# Mutations in a nanobody designed against a Sen15 domain

The target is the tRNA-splicing endonuclease subunit Sen15 domain-containing protein from Xylariomycetidae.

Target sequence: MEKQTHTHDLVAAVYENLENQQDWTSLKKHVFAPESNKPFPRPLISGLPPRRIYIHPDDQIEMIKNNTMNAAAQTPEVEWVLSTSLNETISLEFLSAIFDTMDRPSGLPSGRSKRLLLAVRHDDSTVVYYFVHDGIVKPRQN

Starting nanobody, numbered sequentially along the chain: QVQLQESGGGLVQAGGSLRLSCAASGNTFKDYPMGWYRQAPGKEREFVAAIGKRGGTNYADSVKGRFTISRDNAKNTVYLQMNSLKPEDTAVYYCASDGEEYWGQGTQVTVSS

Folding the sequences together gives this model.
């Protein structure tokens, strides 16, 4: 089907960007969640960035106190990527379904939300990455 | 080269049974979850069943208790046993894999009343 072919091409393009432009390793495509076998609404990609790209604010405070920020930067974590196109509209319901399907990472404290990278492919084939956390984002007031 | 090939579809009366097969090429079949989706005319593709590399299963509510997914890693094949078929099960059934995000033309299942 054309809709499935478009999503397949989009995931493949993001995979190639992660591998060839962002130097990620251990890349895997996931139609199903690894532990629960629940289907994702759209295939996700997991992998290891070349350096750590996310540190929770509470952990950052502790690493500054203990002078361990450099060591943390050398120890990447597996990150998860949702592939999207600039030309599409992604609903909160769709994002919620993605997060609900994702297995909870081992060791994630109960008070912390799941996260993923939102990959947005532009018309010129540039891919821009944004962190998204499971939860409600309130608009800023002017 | 086709990586996933579905077969076993056909015309069956309501209450009947069919067994779908999905043959996968490549040496990494056993390392990936496998599953089935279906798409009826004018509807979006929907999840049917999945089986993990260690054999854990997950089913859509609409087929739970009637359909059984299984895998034979020696034959690189996943199966969908469909029992107590209903007219609303009529659709093209597609196989999917984590390691191979390709699916072929699908296999048509038609359930007559």

All structures and effects described here are computed predictions, and none has been confirmed by experiment.

## G35Y

G35Y, in the nanobody's CDR1, is predicted to destabilize the complex severely. Glycine only grazes target F32, and with tyrosine the nanobody cannot be placed reliably. Glycine's lack of a side chain probably leaves room for the target's ring. The starting design remains the incumbent.

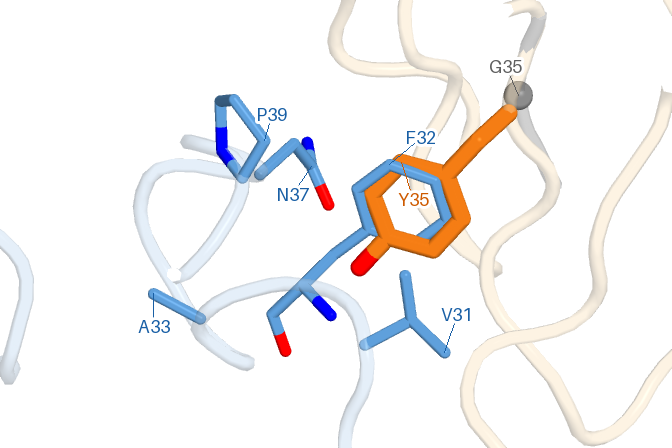
G35Y is overlaid on the earlier pose near target V31, F32 and N37, with the old side chain gray, the new one orange and target residues blue. Throughout, dashed lines are the polar contacts of just the one model drawn; a bond that most other predictions lack is treated as absent in the text.

## A96Y

In CDR3, A96Y is expected to reduce affinity and is not kept. Alanine lightly contacts target F32, whereas the tyrosine design has an uncertain binding mode. Aromatic rings can pair well, but this spot may accommodate little more than a methyl group.

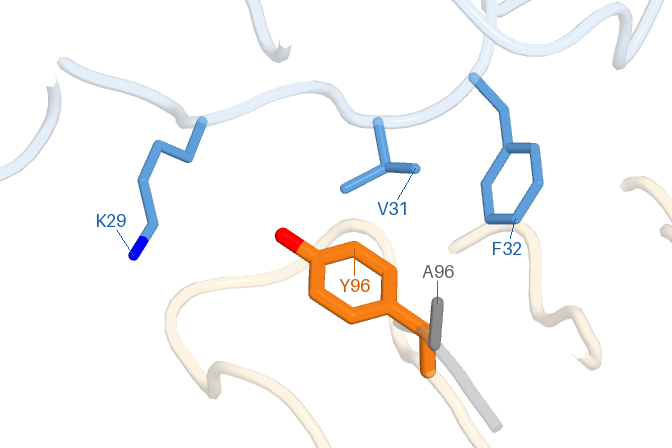
A96Y is shown with target K29, V31 and F32.

## E101T

The CDR3 mutation E101T is predicted to boost binding, and this design becomes the incumbent. Glutamate only brushes H8, on a target helix, while threonine makes a backbone hydrogen bond to it. A shorter, uncharged side chain may let the loop settle closer to the helix.

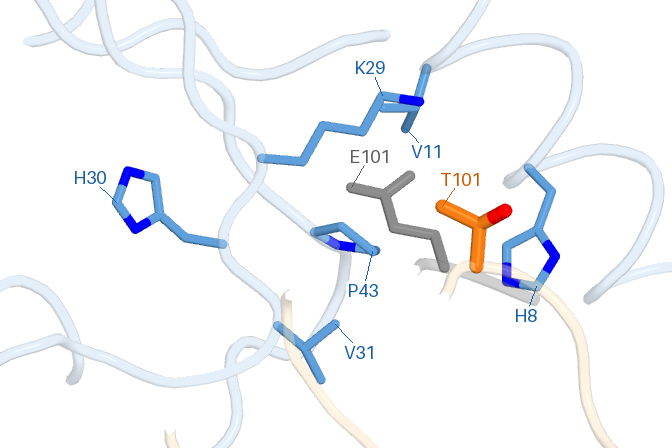
E101T appears beside target H8, K29 and V31.

## E100T

One residue earlier in CDR3, E100T is predicted to diminish binding, so the incumbent stands. Glutamate has no persistent target contact, and threonine adds only a faint one with target V31. These contacts do not explain the loss.

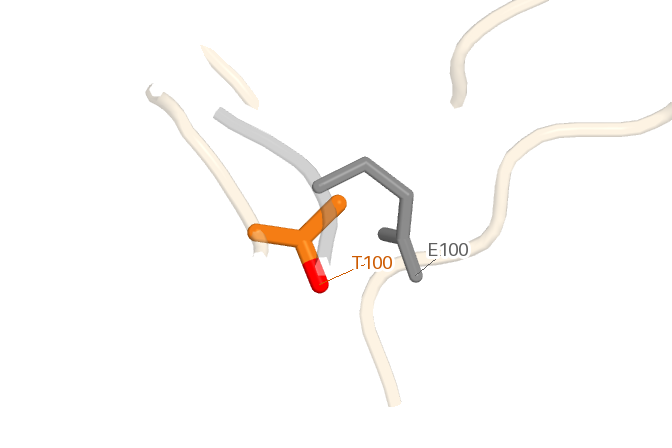
E100T is shown with no target residue close enough to draw.

## I51T

Affinity is expected to fall with I51T in CDR2, and the mutation is discarded. Isoleucine's marginal contact with target N37 disappears with threonine. This position usually faces a nanobody's core, so a smaller, polar residue may support the loop less well.

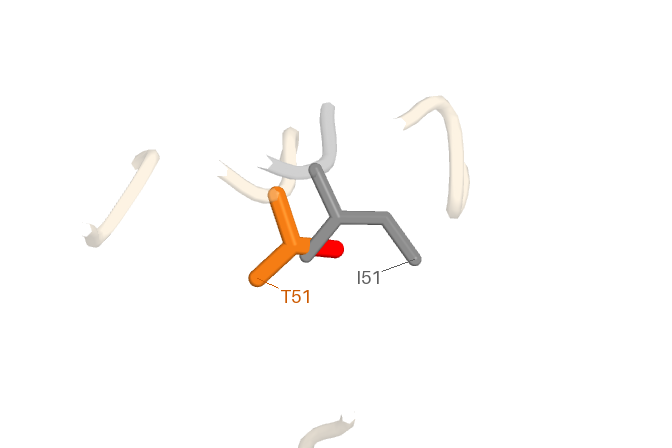
The close-up of I51T has no target residue within drawing range.

## G35E

G35E is predicted to diminish binding sharply and is dropped. Glycine's light CDR1 contact with target F32 gives way to an unreliable pose. Since glutamate and tyrosine differ chemically yet fare alike, added bulk is the likeliest shared cause.

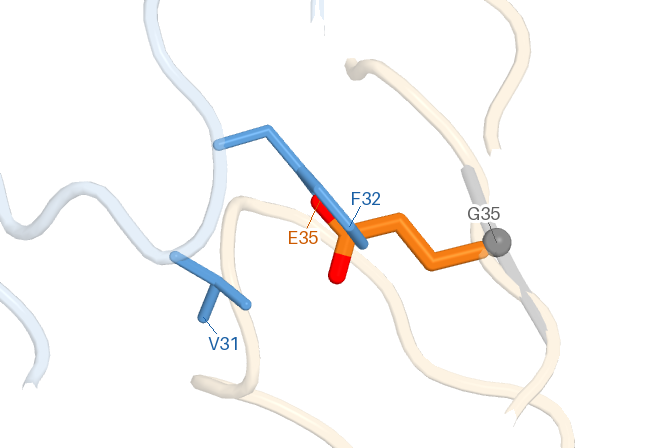
G35E is superimposed on the earlier pose beside target V31 and F32.

## A50Y

With A50Y in CDR2, the complex is predicted to be greatly destabilized, and alanine stays. Its methyl group rests against target F32, while tyrosine yields no dependable arrangement of the chains. The larger side chain probably competes for the space that F32 occupies.

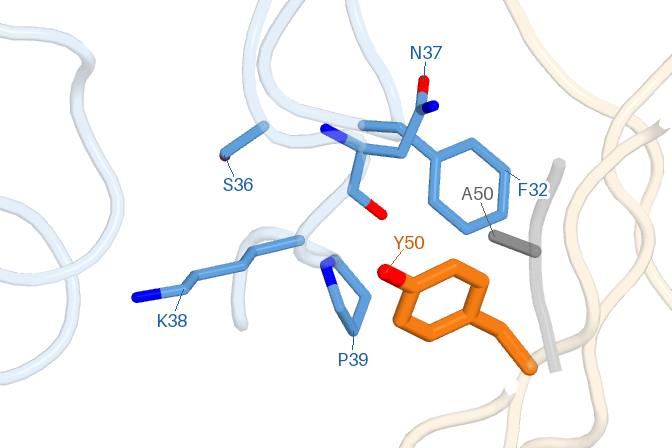
A50Y is drawn among target F32, N37, K38 and P39.

## K53V

K53V, also in CDR2, is expected to enhance affinity and joins E101T in the incumbent. Neither lysine nor valine contacts the target consistently, although nanobody T101 gains a hydrogen bond to target K29. Any benefit seems indirect, and the local contacts do not reveal its cause.

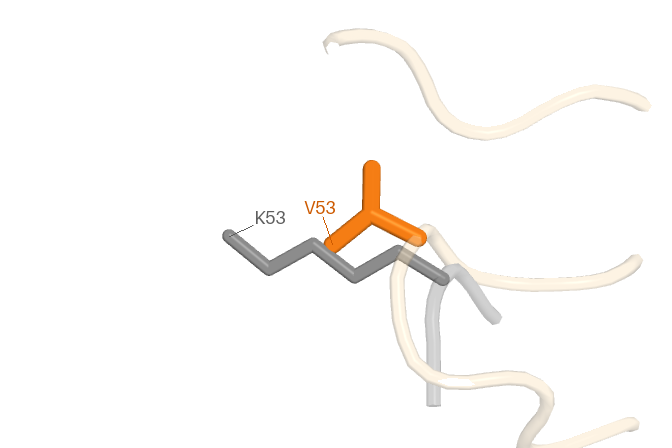
K53V is pictured without target residues, as none lies near enough.

## P33S

P33S in CDR1 is predicted to stabilize the complex and is carried forward. Serine preserves proline's contact with target F32. Elsewhere, nanobody N58 gains a hydrogen bond to the backbone of target N37, while nanobody W103 loses its contact with target H8. A small residue with a freer backbone may let the neighboring loops fit better around the target.

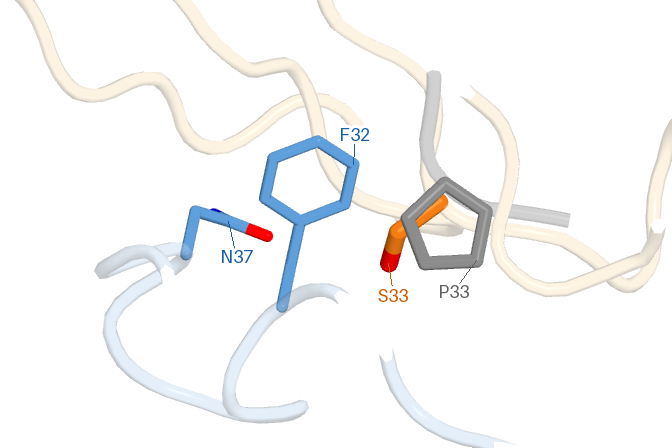
P33S is shown next to target F32 and N37.

## S33Y

At the same position, S33Y is expected to reduce affinity drastically, so serine is retained. Serine lies against target F32, but tyrosine leaves the nanobody's placement in doubt. Both proline and serine are compact, which suggests that the site lacks room for a large ring.

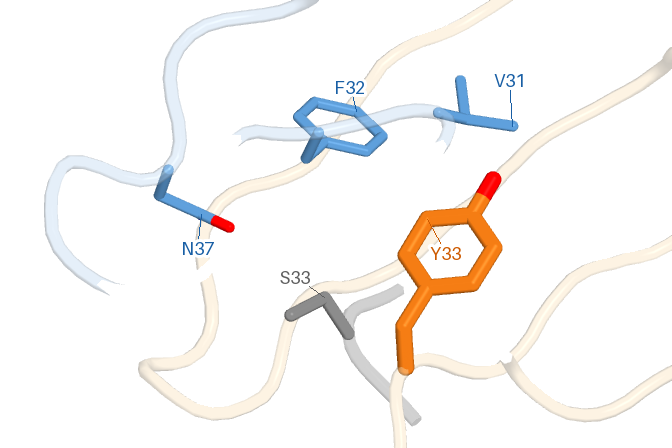
S33Y appears with target V31, F32 and N37.

## T101R

Binding is predicted to diminish with T101R in CDR3, leaving the incumbent unchanged. Threonine by now both hydrogen-bonds to target H8 and nestles against it. Arginine makes a backbone hydrogen bond to H8, reaches target A12 and forms a salt bridge with target E16. Nanobody R45 also gains contact with target Q4, and nanobody E100 a backbone hydrogen bond to target K29.

However, nanobody A50 loses contact with target N37, as does nanobody Y102 with target H8. New contacts therefore need not improve a design. Like the original glutamate, arginine is long and charged, and it may spoil the close fit that threonine allows.

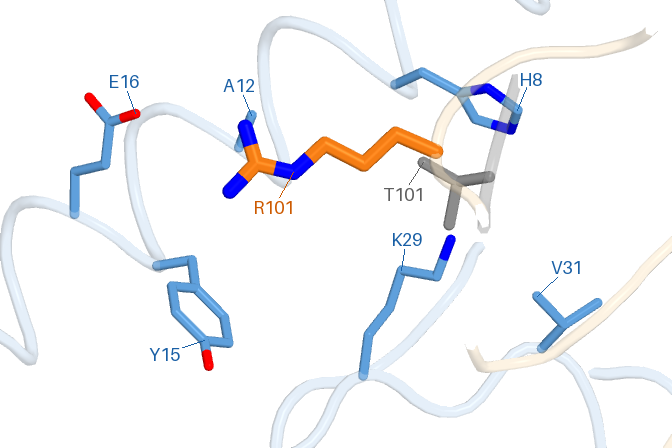
T101R is displayed with target H8, A12, E16 and K29.

## D98T

D98T in CDR3 is predicted to destabilize the complex markedly and is not adopted. Aspartate sits against target H30 and hydrogen-bonds to the backbone of target V31 and F32, whereas the threonine design has no trustworthy pose. A carboxylate can accept bonds from adjacent backbone amides, an arrangement that one hydroxyl is unlikely to reproduce.

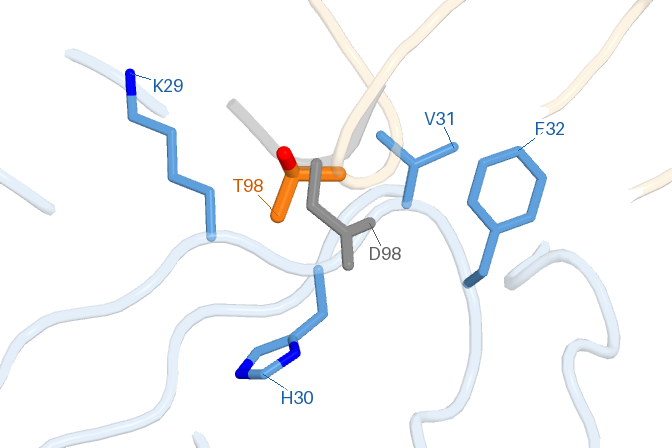
D98T is laid over the earlier pose near target H30, V31 and F32.

## R54N

R54N in CDR2 is expected to leave affinity essentially unchanged, and the incumbent keeps arginine. Its salt bridge with target E35 in the starting design has already faded to a slight contact, and asparagine makes no lasting one. The charge pair apparently contributes little at this stage.

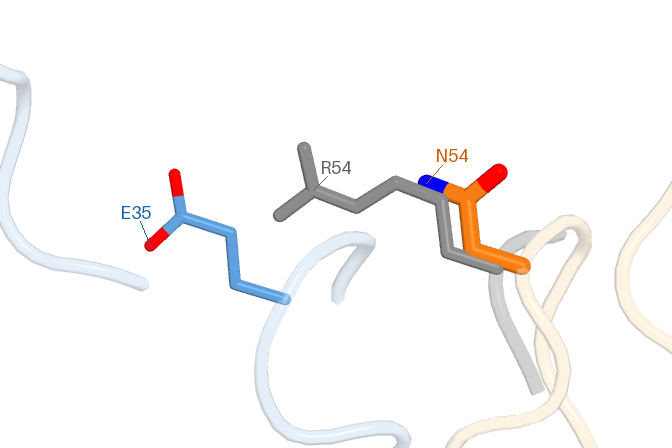
R54N is shown alongside target E35.

## G52L

A large drop in affinity is expected from G52L in CDR2, which is set aside. Glycine makes a backbone hydrogen bond to target N37, and with leucine the binding mode becomes uncertain. That bond requires a close approach, which a branched side chain could obstruct.

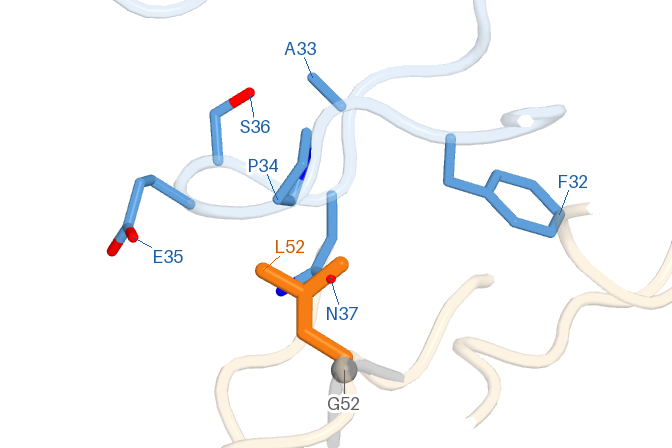
G52L is placed on the earlier pose beside the target segment from F32 to N37.

## D98Y

D98Y is predicted to diminish binding severely, and the incumbent stands. Aspartate's contact with target H30 and its bonds to the backbone of target V31 and F32 give way to a poorly defined pose. Threonine is similar in size to aspartate and also fares badly, so the missing carboxylate probably matters more than tyrosine's bulk.

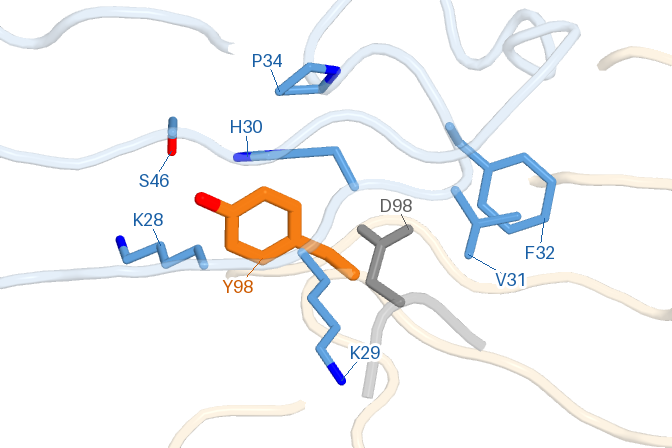
D98Y is drawn with target K29, H30, V31 and F32.

## The resulting design

The best design combines E101T, K53V and P33S. It has a confidently modelled interface and is predicted to bind far better than the starting nanobody.

Final sequence: QVQLQESGGGLVQAGGSLRLSCAASGNTFKDYSMGWYRQAPGKEREFVAAIGVRGGTNYADSVKGRFTISRDNAKNTVYLQMNSLKPEDTAVYYCASDGETYWGQGTQVTVSS

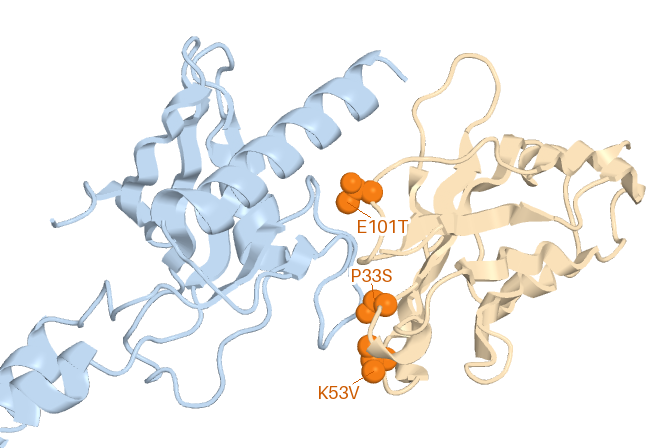
The final complex is shown with the target pale blue, the nanobody pale orange and side chains that differ from the start as orange spheres.

## What the target wants from a binder

The predictions favor a pocket around target F32, lined by nanobody S33, A50 and A96 and the framework aromatics Y37 and F47. Nanobody positions 33, 50 and 96 appear to need small side chains, since tyrosine is unfavorable at each, and position 35 does best as glycine among the residues tried.

Hydrogen bonds flank this pocket. Aspartate is favored at nanobody position 98 to engage the backbone of target V31 and F32. Target N37 bonds with nanobody G52, G56 and N58, and glycine at 52 appears to permit the necessary close approach. At the target helix, a short polar threonine is preferred at nanobody position 101, which joins Y102 against target H8 while nanobody W103 engages target Q4. Nanobody Y37, F47, G56, N58, Y102 and W103 were never mutated, so their roles rest on modelled contacts alone.

At the margins of the nanobody's interface, the predictions favor valine over lysine at 53 and retaining I51 and E100 over threonine. They argue against crowding target F32 or N37, removing the carboxylate of nanobody D98, or trading the close fit at target H8 for a more distant salt bridge.